Q: Here are the two chains, starting with the target, a bacterial VRR-NUC domain-containing protein, followed by the nanobody (VHH) meant to bind it.
Target: MNGSSEKAIVGKILRFLNALPGCVARKRWGGGMGVAGDPDITGCLCGHHLEFEVKRPGEQPTVLQAKRLEEWRQAGAVVAVVTSVEEVRSILASEGLLEADGAETS
Starting nanobody: QVQLQESGGGLVQAGGSLRLSCAVSGISVSRYTMYWYRQAPGKQRELVAIIQINGYTIYADSAKGRFTISRDNTKNTVYLQMDNLKPEDTAVYYCNAGRRLLSYWGQGTQVTVSS

Predicted structure:
Amino acid sequence: MNGSSEKAIVGKILRFLNALPGCVARKRWGGGMGVAGDPDITGCLCGHHLEFEVKRPGEQPTVLQAKRLEEWRQAGAVVAVVTSVEEVRSILASEGLLEADGAETS
Amino acid sequence: QVQLQESGGGLVQAGGSLRLSCAVSGISVSRYTMYWYRQAPGKQRELVAIIQINGYTIYADSAKGRFTISRDNTKNTVYLQMDNLKPEDTAVYYCNAGRRLLSYWGQGTQVTVSS
């Protein structure tokens, strides 16, 4: 069994994000007092708001989860559905938020 | 000046297929999340499909299994293949590009599905 549960993927992404200079990221609690469908990970990287929905490869978010991501994007966040650290890295690079890529785009 | 132009709509009988195209200029589709939305008369606009910059696709429940979003970065064009069309799919279909606060919309293309 490969063991890459959604929970395990979330943990790997949080470790990656919190290791980045200028980044704080937290797992969002999704219990009864939370907002239904909100993304799994919320954070800030050097003043830029991050919101990620985490899925195992091949799984899709619910319609509500997709709606929540779009709400956060329209408020200015970097948003995505991601299945790995590599996907998170790629998205941050495309936004110019990783040190090397950020220097090139700004 | 960013432009998104939808095409490929029209009248089709139930059970039929259409392929919508969204030709984009002024931005690269490879650097934006691309969306298809639709709006029927008297109803709110609703999401149909998303393709993220990493290629991940997301579908509304009404579209799953029947619609496929795709992107051709070489042609800077996004597609929506719509199969097994139903009268309930009748709407104006809009292409949208989004990146953080940036949002660009096409003018829409009418799809009409007759029974």
């Amino acid at each position: 069994m490969n063991g890459s549960s959604e929970k395990a993927i979330v943990g790997k992404i949080l470790r990656f994000l919190n290791a980045l200079p200028g980044c704080v990221a937290r797992k969002r609690w999704g219990g009864g007092m939370g907002v239904a469908g909100d993304p799994d990970i919320t954070g800030c990287l050097c003043g830029h708001h991050l919101e990620f929905e985490v899925k195992r490869p091949g799984e899709q978010p619910t319609v509500l989860q997709a709606k929540r991501l779009e709400e956060w994007r329209q408020a200015g966040a970097v948003v995505a559905v991601v299945t790995s650290v590599e996907e998170v890295r790629s998205i941050l690079a495309s936004e110019g938020l990783l040190e090397a890529d950020g220097a090139e785009t700004s | 000046q960013v432009q998104l132009q939808e095409s490929g709509g029209g009248l089709v009988q139930a059970g039929g297929s259409l392929r919508l195209s969204c030709a984009v200029s002024g931005i690269s589709v490879s650097r934006y999340t691309m969306y298809w939305y639709r709006q029927a008369p008297g109803k709110q606009r609703e999401l149909v499909a998303i393709i993220q910059i990493n290629g991940y696709t997301i579908y509304a429940d009404s579209a799953k299994g029947r619609f496929t979003i795709s992107r051709d970065n070489t042609k800077n064009t996004v597609y929506l293949q719509m199969d097994n069309l139903k009268p309930e799919d009748t709407a104006v279909y809009y292409c949208n590009a989004g990146r953080r606060l940036l949002s660009y919309w096409g003018q829409g293309t009418q799809v009409t599905v007759s029974s």
Where do they meet?

A: Residues are numbered sequentially along each chain. In the starting model, CDR1 Tyr35 hydrogen-bonds to target Glu70 and Arg73. In CDR2, Gln52 and Tyr56 cover target Val81, Ile53 lies against Ile91, and Ile58 meets Pro61. In CDR3, Arg99 and Arg100 form salt bridges with Glu95. Structures and binding outcomes alike are computed, the outcomes from interface scores on predicted models; nothing here is measured.

Q: Describe how the Ile53→Leu + Gly98→His mutant binds the target compared with the parent sequence.

A: It is predicted to bind more weakly, so the parent sequence stays. Ile53 (CDR2) lies against target Ile91, while Gly98 (CDR3) only grazes Arg73. Neither new side chain is placed reliably. Histidine may sit poorly near the positive Arg73, but the two substitutions came together and the fault can't be assigned.

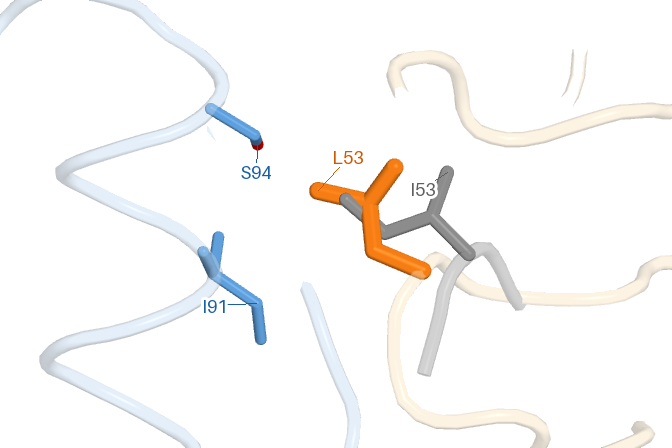
Binder Ile53→Leu, old side chain gray and new one orange, with target Ile91 and Ser94 in blue. These views use one predicted model apiece and draw its polar contacts as dashes; the text counts only contacts that most of the models share.

Q: Verdict on Tyr59→Gly, at the end of CDR2?

A: Detrimental, by prediction; the parent sequence is kept. Tyr59 makes only marginal contact with target Gln60, and the model can't settle what glycine does there. Glycine removes the whole side chain, so even that small contribution is probably lost.

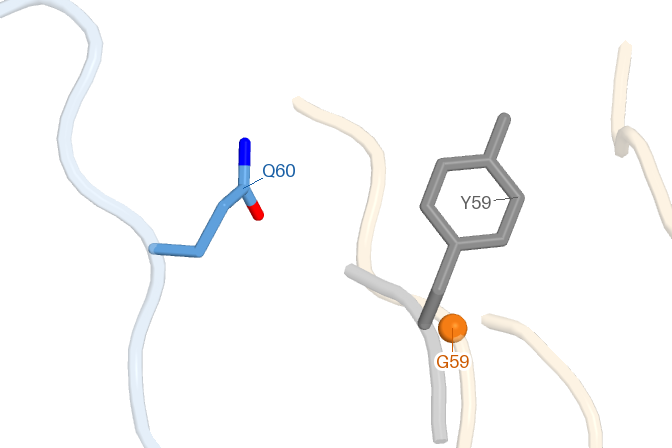
Binder Tyr59→Gly beside target Gln60.

Q: If you can, please tell me: with the Ile53→Leu + Tyr59→Asn mutant, does the binder become less sticky toward the target?

A: Yes, less sticky in the prediction, and the parent sequence remains. Ile53 starts against target Ile91 and Tyr59 at the edge of Gln60; the positions of both replacements are uncertain. Asparagine is smaller than tyrosine and lacks its ring, which may cost some surface, though this pair doesn't separate the two effects.

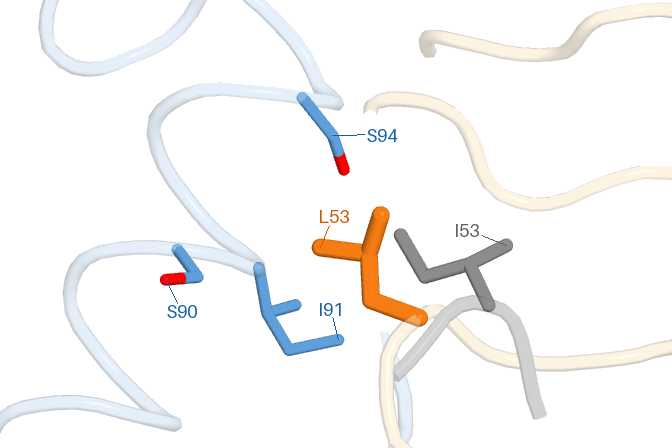
Binder Ile53→Leu near target Ser90, Ile91 and Ser94.

Q: Gain, loss or no change from Tyr56→Ile, in CDR2?

A: A predicted gain, so Ile56 joins the parent sequence. Tyr56 hydrogen-bonds to the backbone of target Glu59 and touches Pro61, Val81 and Thr83. Ile56 keeps only the Val81 contact. A likely reason is that a greasy, aliphatic side chain suits Val81; evidently the longer contact list was not the better one.

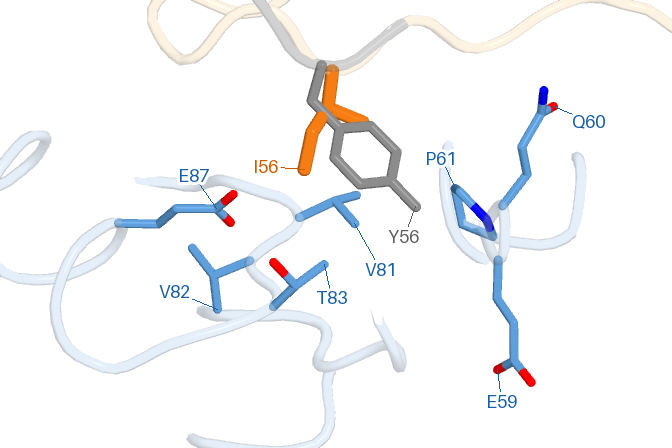
Binder Tyr56→Ile, with target Pro61, Val81 and Thr83 among the residues shown.

Q: Before I put Tyr35→Leu + Arg99→Ser on the order sheet, tell me: does it hurt binding to the target?

A: No, it is predicted to help, and both substitutions carry forward. Tyr35 gives up its hydrogen bonds to target Glu70 and Arg73, and Leu35 rests on Arg73 instead. Arg99 loses its salt bridge with Glu95, while Ser99 hydrogen-bonds to the backbone of Ser94. The whole pose shifts: binder Tyr37 and Leu47 now reach Glu70 and Ile53 reaches Ser90, while Arg100 loses several contacts. The new framework contacts may compensate, but the credit belongs to the pair.

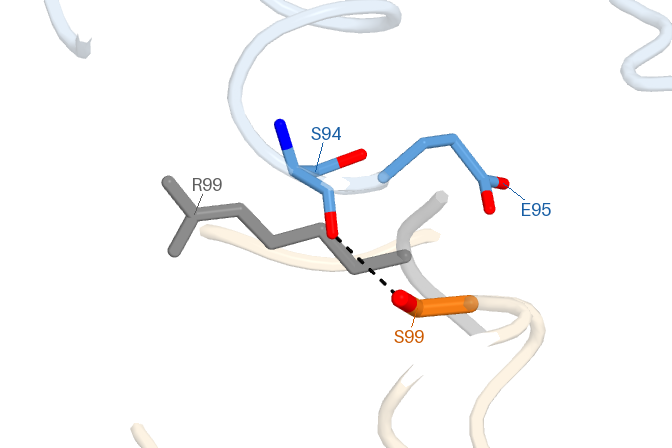
Binder Arg99→Ser near target Ser94 and Glu95, with the old binder laid onto the new pose.

Q: Compare the Ser99→Arg mutant with the parent sequence: which binds the target more tightly?

A: The parent sequence, by a wide predicted margin, so Ser99 stays. Arg99 keeps a hydrogen bond to the backbone of target Ser94 and adds contact with Glu95. Meanwhile Leu101 comes away from Glu95 and Gly96, and Lys64 from Val63. The bulkier arginine may disturb its neighbours, though the contacts don't fully explain so large a drop.

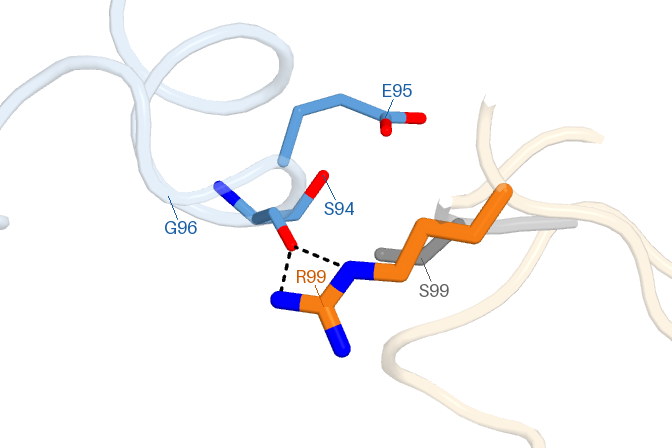
Binder Ser99→Arg facing target Ser94, Glu95 and Gly96.

Q: Describe how the Ser99→Lys mutant binds the target compared with the parent sequence.

A: Far more weakly, according to the prediction; Ser99 is retained. Its hydrogen bond to the backbone of target Ser94 has no dependable replacement, because the lysine's position is unresolved. Lysine, like arginine, is long and positively charged, so size may again be the problem despite the nearby negative Glu95.

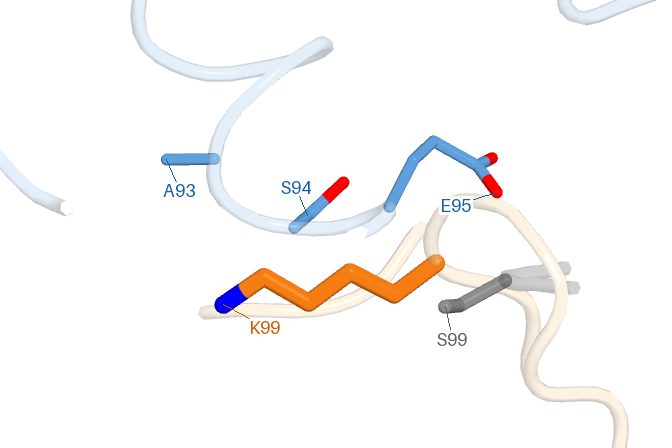
Binder Ser99→Lys near target Ala93, Ser94 and Glu95, laid onto the earlier design's pose.

Q: Verdict on Gly98→Ile, in CDR3?

A: Beneficial, by prediction, and Ile98 enters the parent sequence. Gly98 only skims target Arg73 and Glu95; Ile98 lies firmly against Arg73. There are costs: Leu35 loosens from Arg73, Ile53 leaves Ser90, and Ser99 drops its hydrogen bond to Ser94. The added nonpolar surface where glycine had no side chain probably outweighs them.

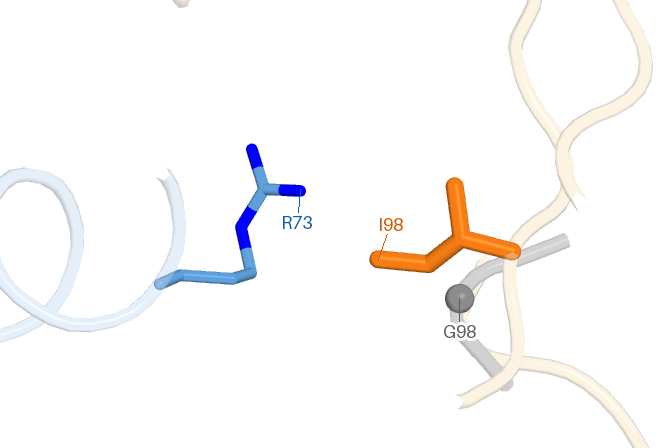
Binder Gly98→Ile against target Arg73.

Q: If you can, please tell me: with the Ser99→Arg mutant, now alongside Ile98, does the binder become less sticky toward the target?

A: Yes, far less sticky in the prediction, and the parent sequence stands. Ser99 now just brushes target Glu95. Arg99 gains contact with Ser94 and Glu95, plus a hydrogen bond to the backbone of Ser94, yet still scores as a large loss. More contacts at this spot don't mean better predicted binding; arginine's bulk may be the cost.

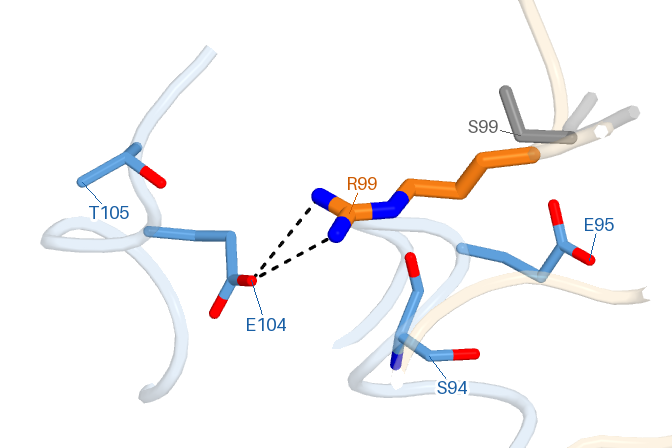
Binder Ser99→Arg near target Ser94, Glu95, Glu104 and Thr105.

Q: Gain, loss or no change from Ser99→Lys in this same background?

A: A large predicted loss, so serine remains. It has only slight contact with target Glu95, and the model offers no trustworthy position for lysine. The result matches the earlier lysine mutant: opposite charge near Glu95 doesn't rescue a long side chain here.

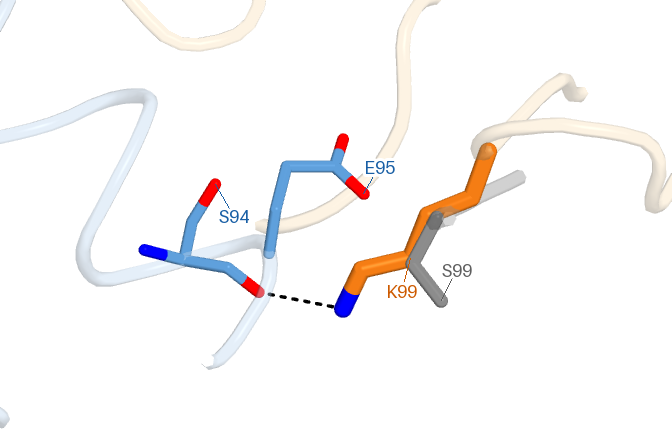
Binder Ser99→Lys with target Ser94 and Glu95.

Q: Before I put Leu35→Tyr + Ser99→Arg on the order sheet, tell me: does it hurt binding to the target?

A: Yes, predicted binding suffers badly, and neither substitution is kept. Leu35 is at the margin of target Arg73 and Ser99 at that of Glu95; both new side chains are poorly defined. Arginine at 99 has now failed in every mutant since serine arrived there, so it is the likelier culprit, though this pair alone can't clear Tyr35.

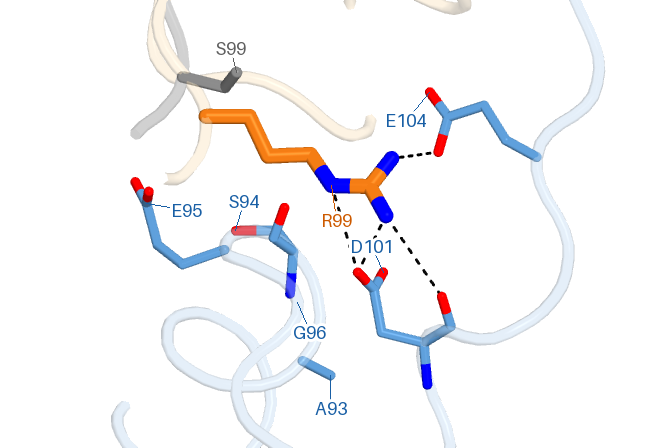
Binder Ser99→Arg, with target Ser94, Glu95 and Glu104 among the residues shown.

Q: Compare the Ser103→Leu mutant, late in CDR3, with the parent sequence: which binds the target more tightly?

A: The parent sequence, by a large predicted margin; Ser103 stays. Neither serine nor leucine holds a lasting contact with the target, so the contacts don't explain the loss. An indirect effect on the loop is possible, but nothing here shows it.

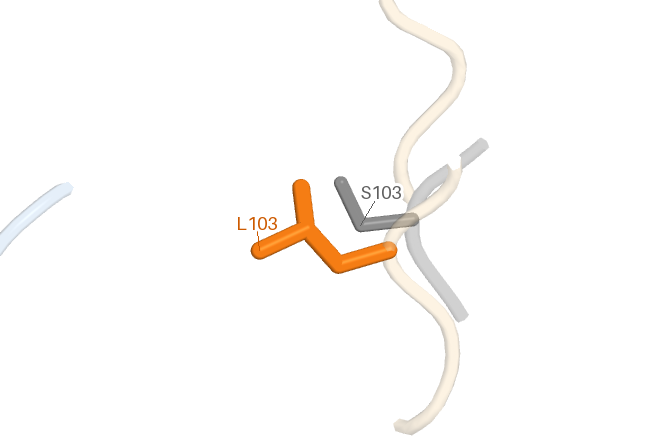
Binder Ser103→Leu, with no target residue close enough to draw.

Q: Describe how the Gln52→Val + Arg100→His mutant binds the target compared with the parent sequence.

A: Much more weakly, by prediction, so both original residues stay. In CDR2, Gln52 covers target Ala80 and Val81 and its side chain hydrogen-bonds to the backbone of Val81. In CDR3, Arg100 touches His48, Val78, Glu95 and Leu97 and hydrogen-bonds to the backbone of Glu95. The replacements have no clear placement. Valine can't make a side-chain hydrogen bond and histidine is shorter than arginine, so either could contribute.

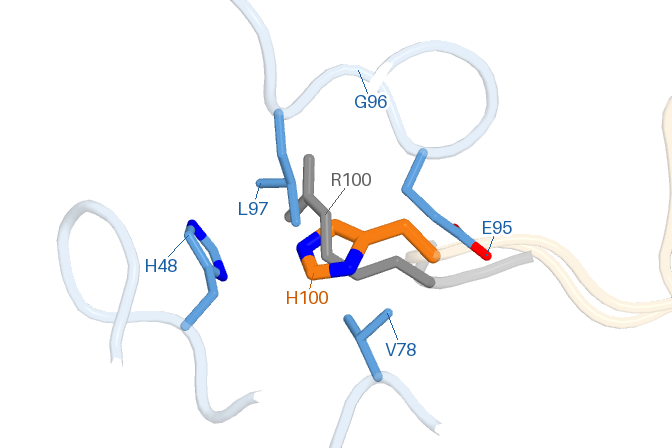
Binder Arg100→His near target His48, Val78, Glu95 and Leu97, laid onto the earlier design's pose.

Q: Verdict on Arg31→Asn + Asn54→Ser?

A: Detrimental, and strongly so in the prediction; the parent sequence is unchanged. CDR1 Arg31 has no lasting target contact in this pose. CDR2 Asn54 hydrogen-bonds to target Glu87 and to the backbone of Val81. The model leaves both substitutes unresolved. Serine's shorter side chain may not span both partners, but the substitutions weren't separated.

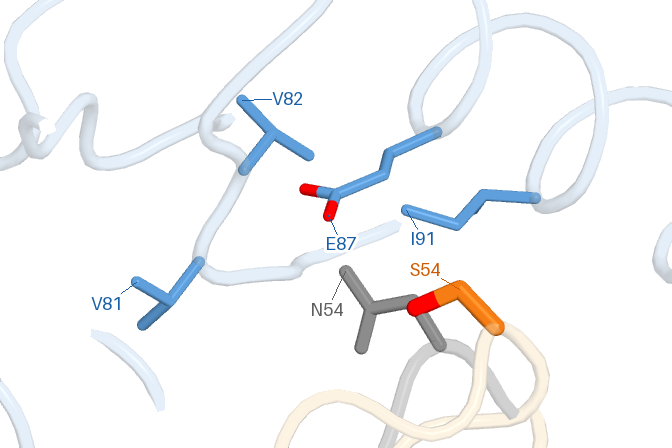
Binder Asn54→Ser near target Val81, Val82, Glu87 and Ile91.

Q: If you can, please tell me: with the Leu35→Tyr + Asn96→Ser mutant, does the binder become less sticky toward the target?

A: No, it is predicted to become stickier, and both substitutions are adopted. Tyr35 settles on target Arg73, which Leu35 hardly reached; an aromatic ring against arginine is a plausible benefit. Residue 96, in CDR3, has no lasting target contact before or after. Ile53 regains Ser90 and Leu101 regains Glu95, while Arg100 stops packing against Glu95. The gain belongs to the pair.

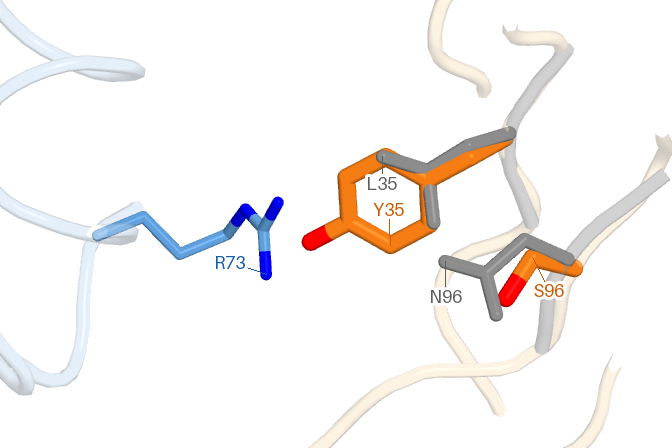
Binder Leu35→Tyr + Asn96→Ser, with target Arg73.

Q: Gain, loss or no change from Gln52→Trp?

A: A large predicted loss, so Gln52 stays. It covers target Ala80 and Val81 and hydrogen-bonds to the backbone of Val81. Tryptophan has no well-defined position; it is far bulkier and probably doesn't fit the space glutamine uses.

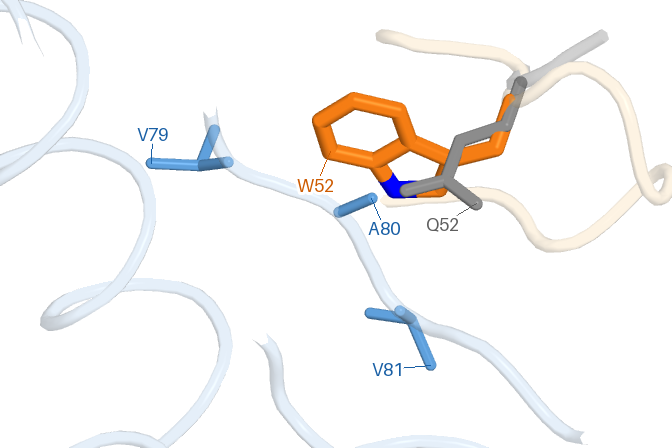
Binder Gln52→Trp near target Val79, Ala80 and Val81.

Q: Which design is the overall best?

A: The parent sequence after Leu35→Tyr + Asn96→Ser. It differs from the start by Tyr56→Ile, Asn96→Ser, Gly98→Ile and Arg99→Ser, with Tyr35 restored, and its predicted binding is far stronger than the start's.
Final nanobody: QVQLQESGGGLVQAGGSLRLSCAVSGISVSRYTMYWYRQAPGKQRELVAIIQINGITIYADSAKGRFTISRDNTKNTVYLQMDNLKPEDTAVYYCSAISRLLSYWGQGTQVTVSS

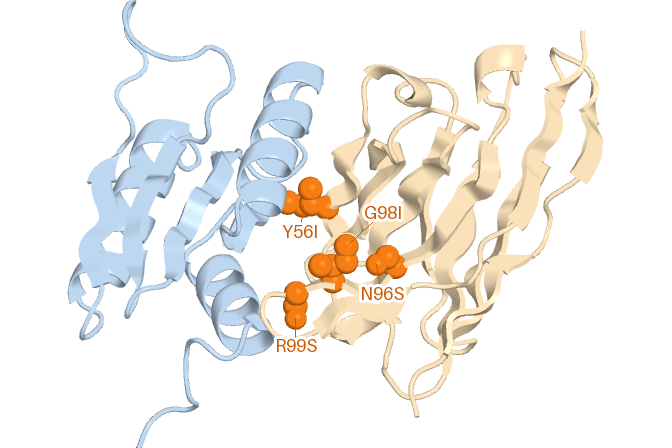
The whole final complex, target pale blue and binder pale orange, with side chains changed from the start as orange spheres.

Q: So what does this target want from a binder?

A: The predictions favor a CDR2 that mixes greasy and polar side chains. Ile56 and Ile58 suit the patch around target Val81 and Pro61, and Ile53 meets Ser90 and Ile91; leucine at 53 appeared only in losing pairs, so its own effect is unproven. Gln52 looks worth keeping, since tryptophan alone and valine in a pair both lost. Asn54, reaching Glu87 and Val81, also looks valuable, with the doubt that its only test was paired.

Around target Arg73, the predictions favor nonpolar Ile98 and, less certainly, aromatic Tyr35. Framework Tyr37 and Leu47 support this side through Glu70. Near Glu95, they favor small Ser99 and warn against lysine or arginine there, however tempting the charge match. Arg100 spans His48, Leu97 and the backbone of Glu95, but was tested only in a pair. Keep Tyr59 over glycine, and Ser103 over leucine, even though the latter's contacts give no reason.